# Mutations in an antibody Fv against a Nitrospirota protein

The surface covered by the antibody comprises a helix near the target's N terminus, a neighbouring strand and loop, and helices rich in charged residues farther along the chain. The target is a Nitrospirota protein with a putative pyridoxamine 5'-phosphate oxidase domain, and the sequence may represent only one domain. All structures and binding effects are computed, not measured.

Target sequence: MIPPSIVELLQTGVSVVVGTRDAALMPECTRAWGIQVGKDRASVTIFLTEAISQQTLRNLKDNGRIAVSCTRPTDHVACQVKGIVRKIRSATKREAEHSRVWHREFAGELVAIGVPAALCEAWITEPALAVEIDVTEVYHQTPGPGTGERV

Starting design: VH: QVHLVQSGSELKKPGASVKVSCKASGYKSTILYVKWVRQAPGQGLEWMGWIITDIGEPAYAQGFTGRFVFSLDTSVDTAFLEISSLKTEDTGIYYCATEYYPDDDDDDNYDNSREVWGRGTLVTVSS VL: QSVLTQPPSASGTPGQSVNISCSGSSSIMRYRALYWYQQLPGTAPKLLIYRNNLRQSGVPDRFSGSKSDTSASLAISGLRSEDEADYYCATRIGSRRQYLFGGGTKLTVL

Predicted structure:
Amino acid sequence: MIPPSIVELLQTGVSVVVGTRDAALMPECTRAWGIQVGKDRASVTIFLTEAISQQTLRNLKDNGRIAVSCTRPTDHVACQVKGIVRKIRSATKREAEHSRVWHREFAGELVAIGVPAALCEAWITEPALAVEIDVTEVYHQTPGPGTGERV
Amino acid sequence: QVHLVQSGSELKKPGASVKVSCKASGYKSTILYVKWVRQAPGQGLEWMGWIITDIGEPAYAQGFTGRFVFSLDTSVDTAFLEISSLKTEDTGIYYCATEYYPDDDDDDNYDNSREVWGRGTLVTVSS
Amino acid sequence: QSVLTQPPSASGTPGQSVNISCSGSSSIMRYRALYWYQQLPGTAPKLLIYRNNLRQSGVPDRFSGSKSDTSASLAISGLRSEDEADYYCATRIGSRRQYLFGGGTKLTVL
């Protein structure tokens, strides 16, 4: 179950990076455009842009295994969530709005650490897909004591 | 639904200490954090900081990093604000608040929150 | 100094619409989500609008929020005498979910 401190982290403008692998265990990495935690604290939903995530989507169709790494740029607080994909579907209008607010918050984090605003604004994309994930493992990834411990 | 019950009014002299309580009741889902807000007489709202419920680690706004201490007693679902070395400018109403996510809501995600506030605790510091 | 600026007062008559503005630095207005609070006389604040334009459960739809890259606005249509209150915009900033409140706007009805 995802603890309150990680739910709070995932409600901020964190980077969201997705790891998958194909049947031959070849890894694939892509960026997601937001994350939401389910009220059961046992699921998350991430948002993908189909055009840039085709290999990731093929991997998920093959085996459903996914790792999601999230880091807050301004203080490096981080976690990893692992799970099995339950469903891939079109993002709702409300989910697309959530992704746009998240993207602005993420851009604000990057600008705060010195990334030029023009670079952050050039990354704006419209997510088309929601990926529902049943969470099996949660890890602290913040540098320092407890890094990599299972939660 | 969640209710936050705060302790009663306090009248103190400068240099004393006060401990304000904020007890959560009536909830079935996890409360993620408790935040604290001050309002001096006739003034606006002032953010003081918050404490996350699973790790008990407080975070304080600038100006509240010295004499102000947030704590939790999870055995009685209660958050505390302690103010030491009270000054007359500490006079005001102190609110606790949290985000609540109803278990029986149709929304399955932490996207349709309800924010609940205590009624406030008046702390008066005068000689 | 406040980084969120609101007019100190606003007024309207029952049935009218009113807008309460909130402005701040470009780093806030371009990137951070805005929140709106109502504080009725003698009571605790109540969250009305979160994440720019979403109403909290139980808030009437005559309250609405909007935000651009330069400003935010709380709109109240169909004013009622019970809407007389102080209204605060707020935002989250920084890495530790720090909040800022605007100075507040006192809304007078009639």

Numbering is sequential along each chain. Binder residues carry VH or VL, and unprefixed residues belong to the target. Each mutant is made from, and compared with, the running best, initially the starting design.

## 1. VH 107 and VH 108

Changing D to E at position 107 and D to Y at position 108 of VH is predicted to be affinity-neutral. In CDR-H3, VH E107 loses the aspartate's salt bridge with R94 and backbone hydrogen bond to K39. VH Y108 keeps its backbone bond to K39 and adds packing there, perhaps compensating.

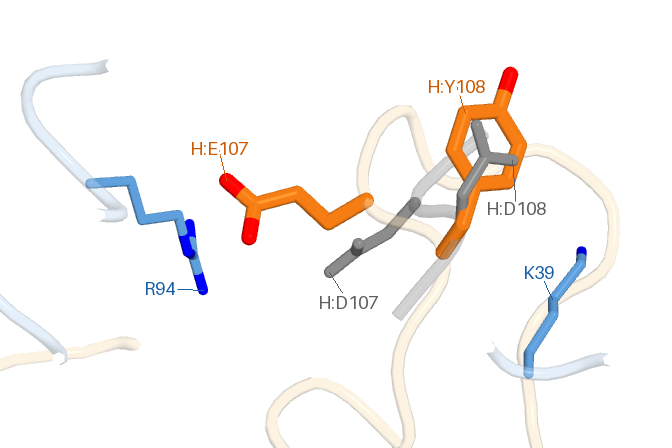
VH D107E and D108Y near K39 and R94, with old side chains gray, new ones orange and target residues blue. In every panel, a dashed line is a polar contact in that particular model; the text follows the consensus of the predictions, so the two can differ.

## 2. VH 54 and VL 95

With D to N at VH position 54 and S to M at VL position 95, the mutant looks like a worse binder in the model. In CDR-H2, VH N54 still bonds to the S5 backbone but loses the side-chain bond and the packing against P4 and S5. In CDR-L3, VL M95 gives up a backbone bond to R72. Either loss could be responsible.

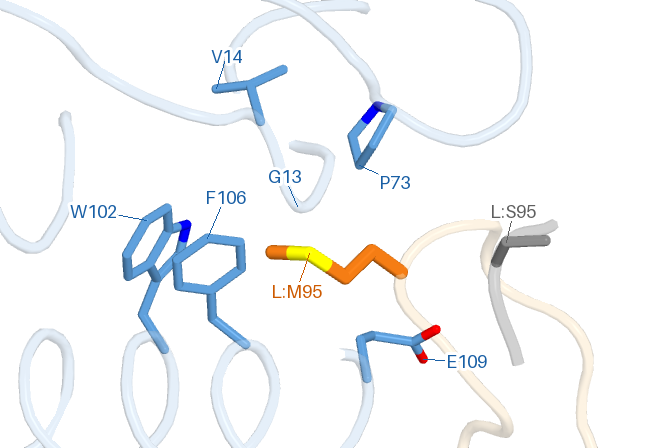
VL S95M near P73, F106 and E109, with the old binder laid onto the new pose.

## 3. VH 32 and VL 31

The binder is altered by L to V at VH position 32 and Y to K at VL position 31, and its predicted grip loosens greatly. The mutant cannot be placed reliably, so its contacts are unknown. VH L32 (CDR-H1) originally rests against P4 and V7, and VL Y31 (CDR-L1) against R104, A107, G108 and V111. A flexible, charged lysine probably suits that largely nonpolar patch poorly.

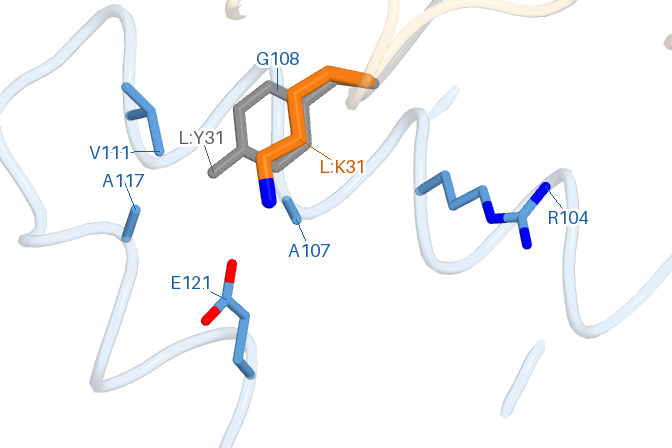
VL Y31K near R104, A107, G108 and V111.

## 4. VL 33 and VL 34

Changing A to T at position 33 and L to I at position 34 of VL leaves predicted binding on par with the running best. VL 33 bonds to E105 through its backbone, which threonine also does. Neither residue at VL 34 makes lasting contact.

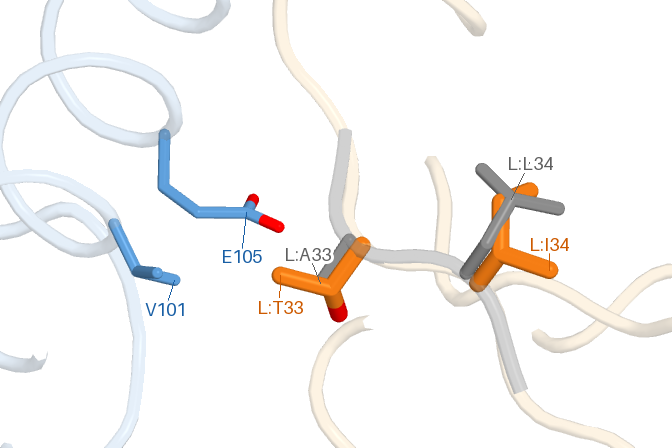
VL A33T and L34I near V101 and E105.

## 5. VH 32 and VL 32

Combining L to V at VH position 32 with R to K at VL position 32 is computed to be affinity-neutral. VH V32 still covers P4 and V7, which points to VL Y31K as the likely problem in mutant 3. VL K32 loses the arginine's salt bridges with E105 and E109 at no evident cost.

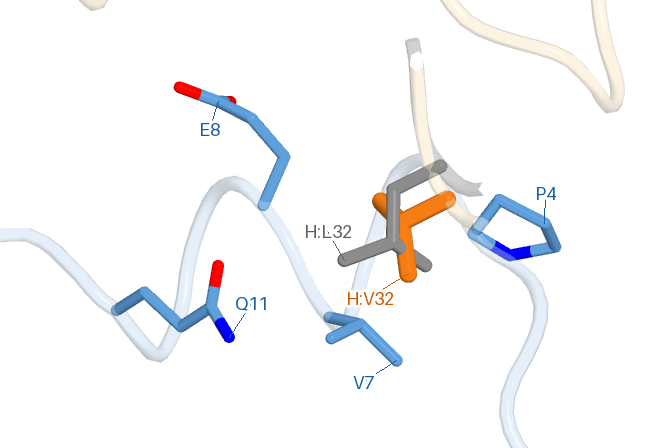
VH L32V near P4, V7, E8 and Q11.

## 6. VH 107 and VL 51

With D to I at VH position 107 and R to D at VL position 51, the modelled mutant binds neither better nor worse. VH I107 releases K39 and R94. In CDR-L2, VL D51 loses the hydrogen bond and packing with H98 and only grazes V101. Both original side chains appear dispensable.

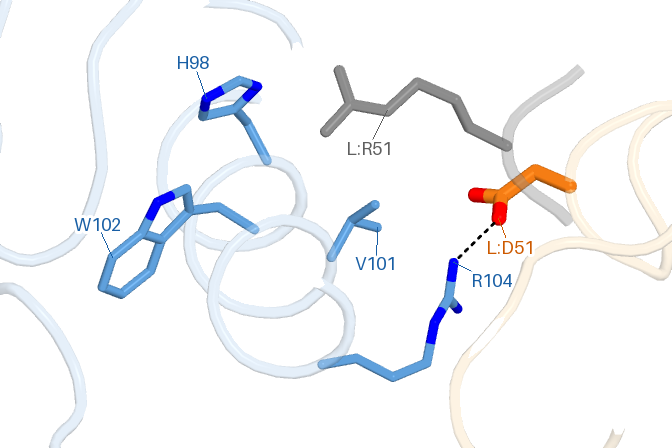
VL R51D near H98, V101 and R104.

## 7. VH 112 and VL 30

The binder is altered by N to E at VH position 112 and R to Y at VL position 30, and its predicted grip tightens. In CDR-H3, VH E112 turns a marginal contact with R94 into a salt bridge. VL R30 pairs with E121 but puts positive charge beside R104, whereas the neutral tyrosine lies against both and hydrogen-bonds to each. Either mutation may outweigh the backbone bonds that CDR-H3 loses to K39. This mutant becomes the running best.

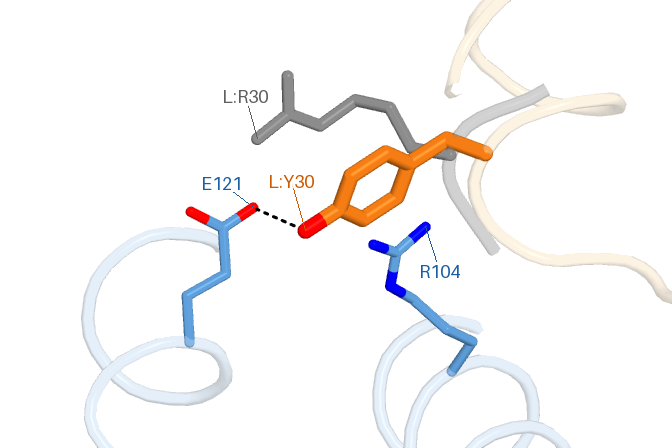
VL R30Y near R104 and E121.

## 8. VH 54 and VL 54

Changing D to V at VH position 54 and L to R at VL position 54 makes predicted binding far inferior. VH D54 fits against P3, P4 and S5 and hydrogen-bonds to S5, while valine cannot form those bonds and merely brushes P4. In CDR-L2, VL R54 brings like charge against R94. Both plausibly hurt.

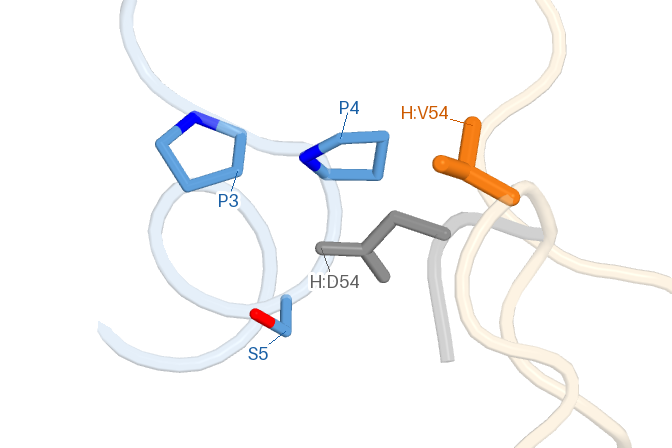
VH D54V near P3, P4 and S5.

## 9. VH 52 and VL 54

Pairing I to Y at VH position 52 with L to N at VL position 54 is predicted to reduce affinity. In CDR-H2, VH Y52 keeps S5 but trades P4 for packing and a hydrogen bond with E8, possibly a poor exchange. VL N54 drops faint contacts with R94 and E97, and VL Y50 loses its bond to R94.

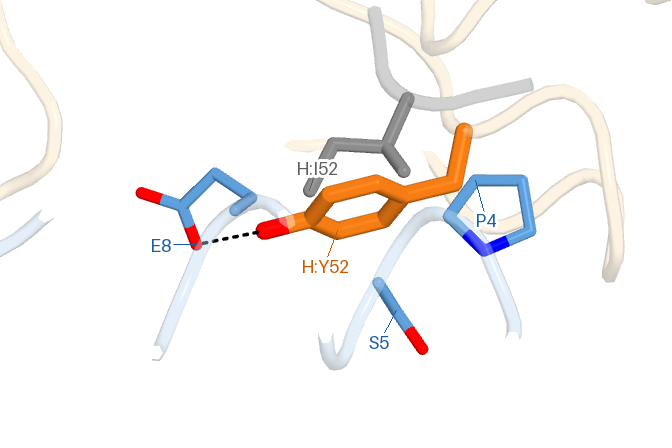
VH I52Y near P4, S5 and E8.

## 10. VH 52 and VL 94

With I to Y at VH position 52 and G to P at VL position 94, computed binding looks about the same. The tyrosine again shifts from P4 to E8, and VH W50 loses its contact with E8. In CDR-L3, VL P94 adds packing against T12, which may offset these losses.

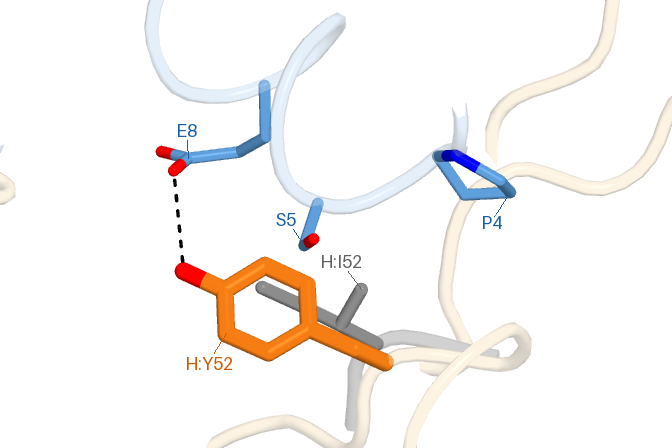
VH I52Y near P4, S5 and E8.

## 11. VH 54 and VL 96

The binder is altered by D to T at VH position 54 and R to V at VL position 96, and its predicted grip loosens sharply. No dependable pose emerges. Removing VL R96 should relieve repulsion near R72, so suspicion falls on losing the aspartate at S5, although neither mutation is tested alone.

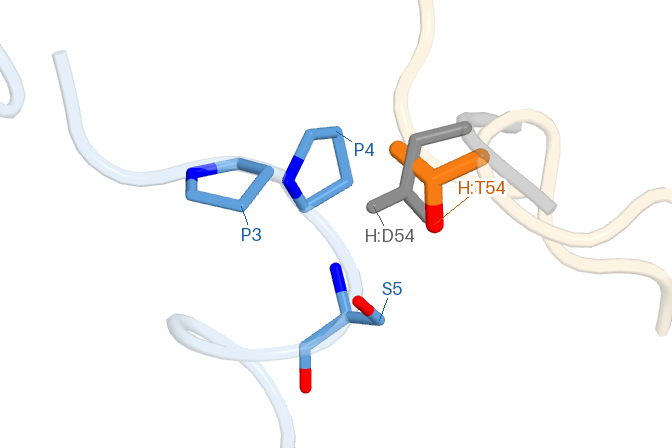
VH D54T near P3, P4 and S5, with the mutant laid onto the earlier design's pose.

## 12. VH 102 and VH 111

Changing P to Y at position 102 and D to N at position 111 of VH leaves expected binding on par with the running best. Neither new CDR-H3 residue engages the target. The lost contacts, a faint one with K39 and packing against Q36, seem to matter little.

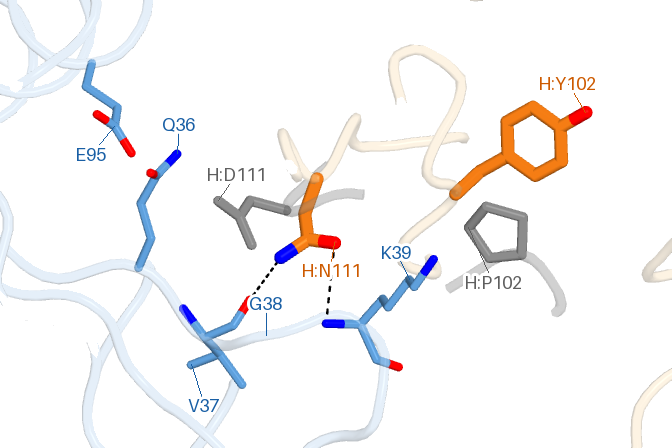
VH P102Y and D111N near Q36, V37, G38 and K39.

## 13. VH 32 and VL 53

Combining L to I at VH position 32 with N to R at VL position 53 is computed to reduce affinity. VH I32 still meets P4 and V7, and VL 53 in CDR-L2 still only skims E97. The contacts do not explain the result.

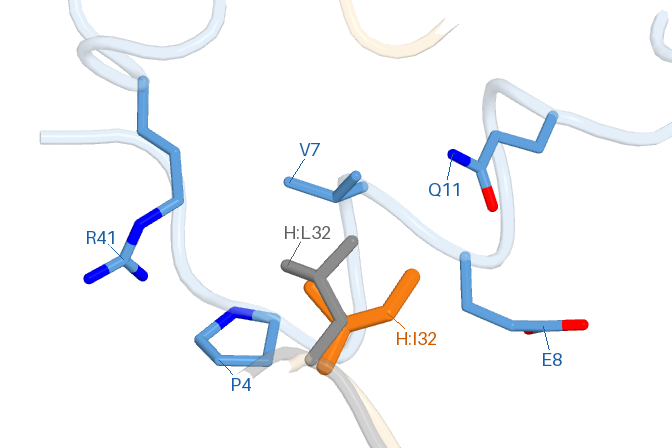
VH L32I near P4, V7, E8 and Q11.

## 14. VH 105 and VL 97

With D to G at VH position 105 and R to S at VL position 97, the mutant is predicted to bind neither better nor worse. VH 105 remains at the fringe of K39. In CDR-L3, VL S97 bonds to E8 in place of Q11, apparently an even trade.

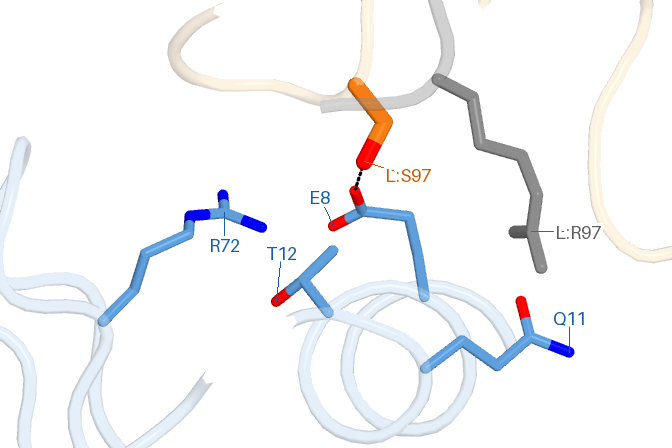
VL R97S near E8, Q11, T12 and R72.

## 15. VL 54 and VL 95

The binder is altered by L to N at position 54 and S to G at position 95 of VL, and its modelled grip tightens. VL N54 makes no lasting contact. VL G95 gives up the serine's hydrogen bonds to T74 and E109, lying lightly against them, T12 and R72. Meanwhile VH P102, VH D103 and VH D105 gain backbone bonds to K39. Glycine may let the Fv settle differently, but its effect is not isolated. This mutant becomes the running best.

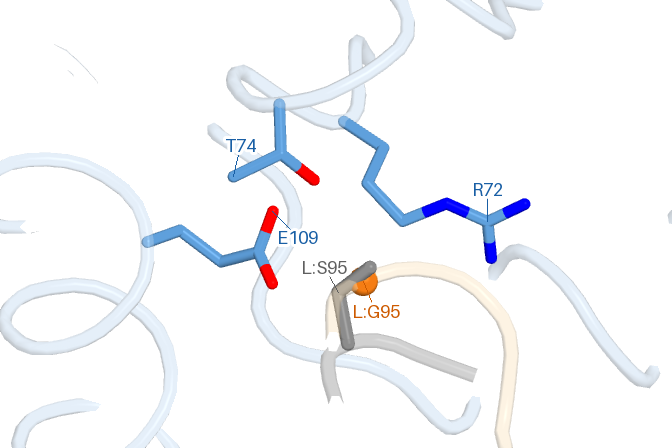
VL S95G near R72, T74 and E109.

## 16. VH 52 and VL 52

Changing I to Y at VH position 52 and N to I at VL position 52 makes predicted binding inferior. The tyrosine again leaves P4 for E8, while VH W50 loses E8 and VH D54 loses part of its hold on S5. The larger ring may crowd its neighbours. VL I52 loses only a faint CDR-L2 contact with V101.

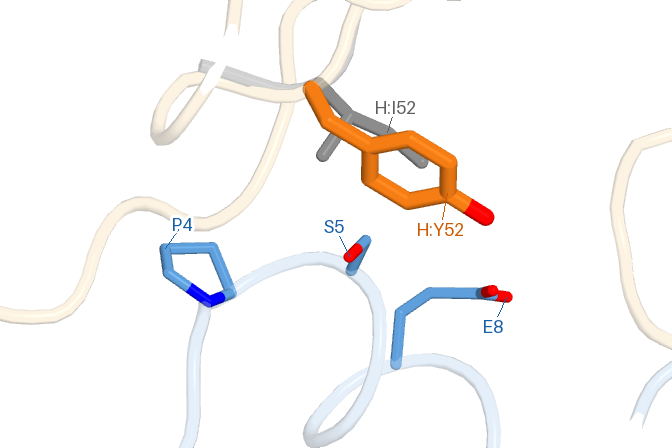
VH I52Y near P4, S5 and E8.

## 17. VH 99 and VL 95

Pairing E to F at VH position 99 with G to D at VL position 95 is predicted to reduce affinity. In CDR-H3, VH F99 cannot keep the glutamate's hydrogen bond to Q11. VL D95 presses against T74, and VH P102 and VH D103 lose their bonds to K39. Either mutation may be the cause.

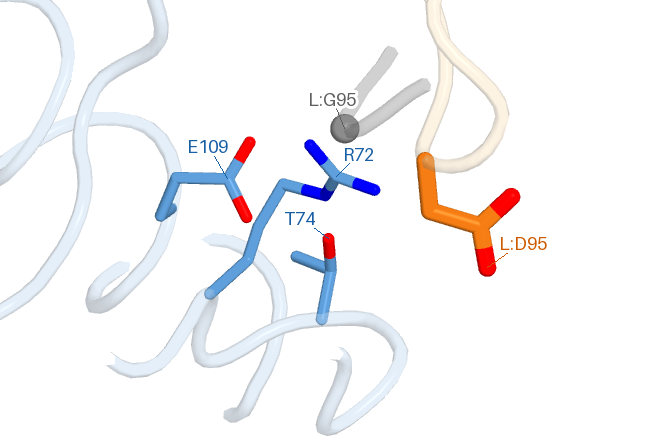
VL G95D near R72, T74 and E109.

## What the target favors

The overall best is mutant 15, carrying VH N112E and VL R30Y, L54N and S95G. It is predicted to bind better than the starting design, with a confidently modelled interface.

Final design: VH: QVHLVQSGSELKKPGASVKVSCKASGYKSTILYVKWVRQAPGQGLEWMGWIITDIGEPAYAQGFTGRFVFSLDTSVDTAFLEISSLKTEDTGIYYCATEYYPDDDDDDNYDESREVWGRGTLVTVSS VL: QSVLTQPPSASGTPGQSVNISCSGSSSIMYYRALYWYQQLPGTAPKLLIYRNNNRQSGVPDRFSGSKSDTSASLAISGLRSEDEADYYCATRIGGRRQYLFGGGTKLTVL

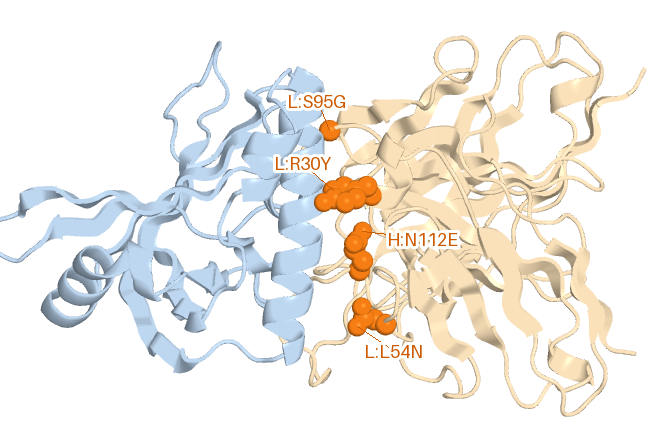
The final complex, with the target pale blue, the binder pale orange and side chains that differ from the start as orange spheres.

At the N-terminal helix, the predictions favor aspartate at VH 54 to hydrogen-bond with S5, isoleucine at VH 52, and leucine or valine at VH 32. VH E99 supplies a polar partner for Q11. VH Y110, never mutated, spans V7 and the V37 to R41 stretch, while CDR-H3 holds K39 through backbone bonds and tolerates several side-chain changes.

Around R104, the predictions favor tyrosines at VL 30 and VL 31. R94 attracts an acidic partner, although in the final model this is VH D111 rather than VH E112. Glycine appears to suit VL 95.

The predictions argue against replacing VH D54, adding positive charge beside R94 or R104, and placing methionine or aspartate at VL 95. Tyrosine at VH 52 never accompanies a gain, despite its extra hydrogen bond. Because the mutations come in pairs, these single-position preferences remain inferences.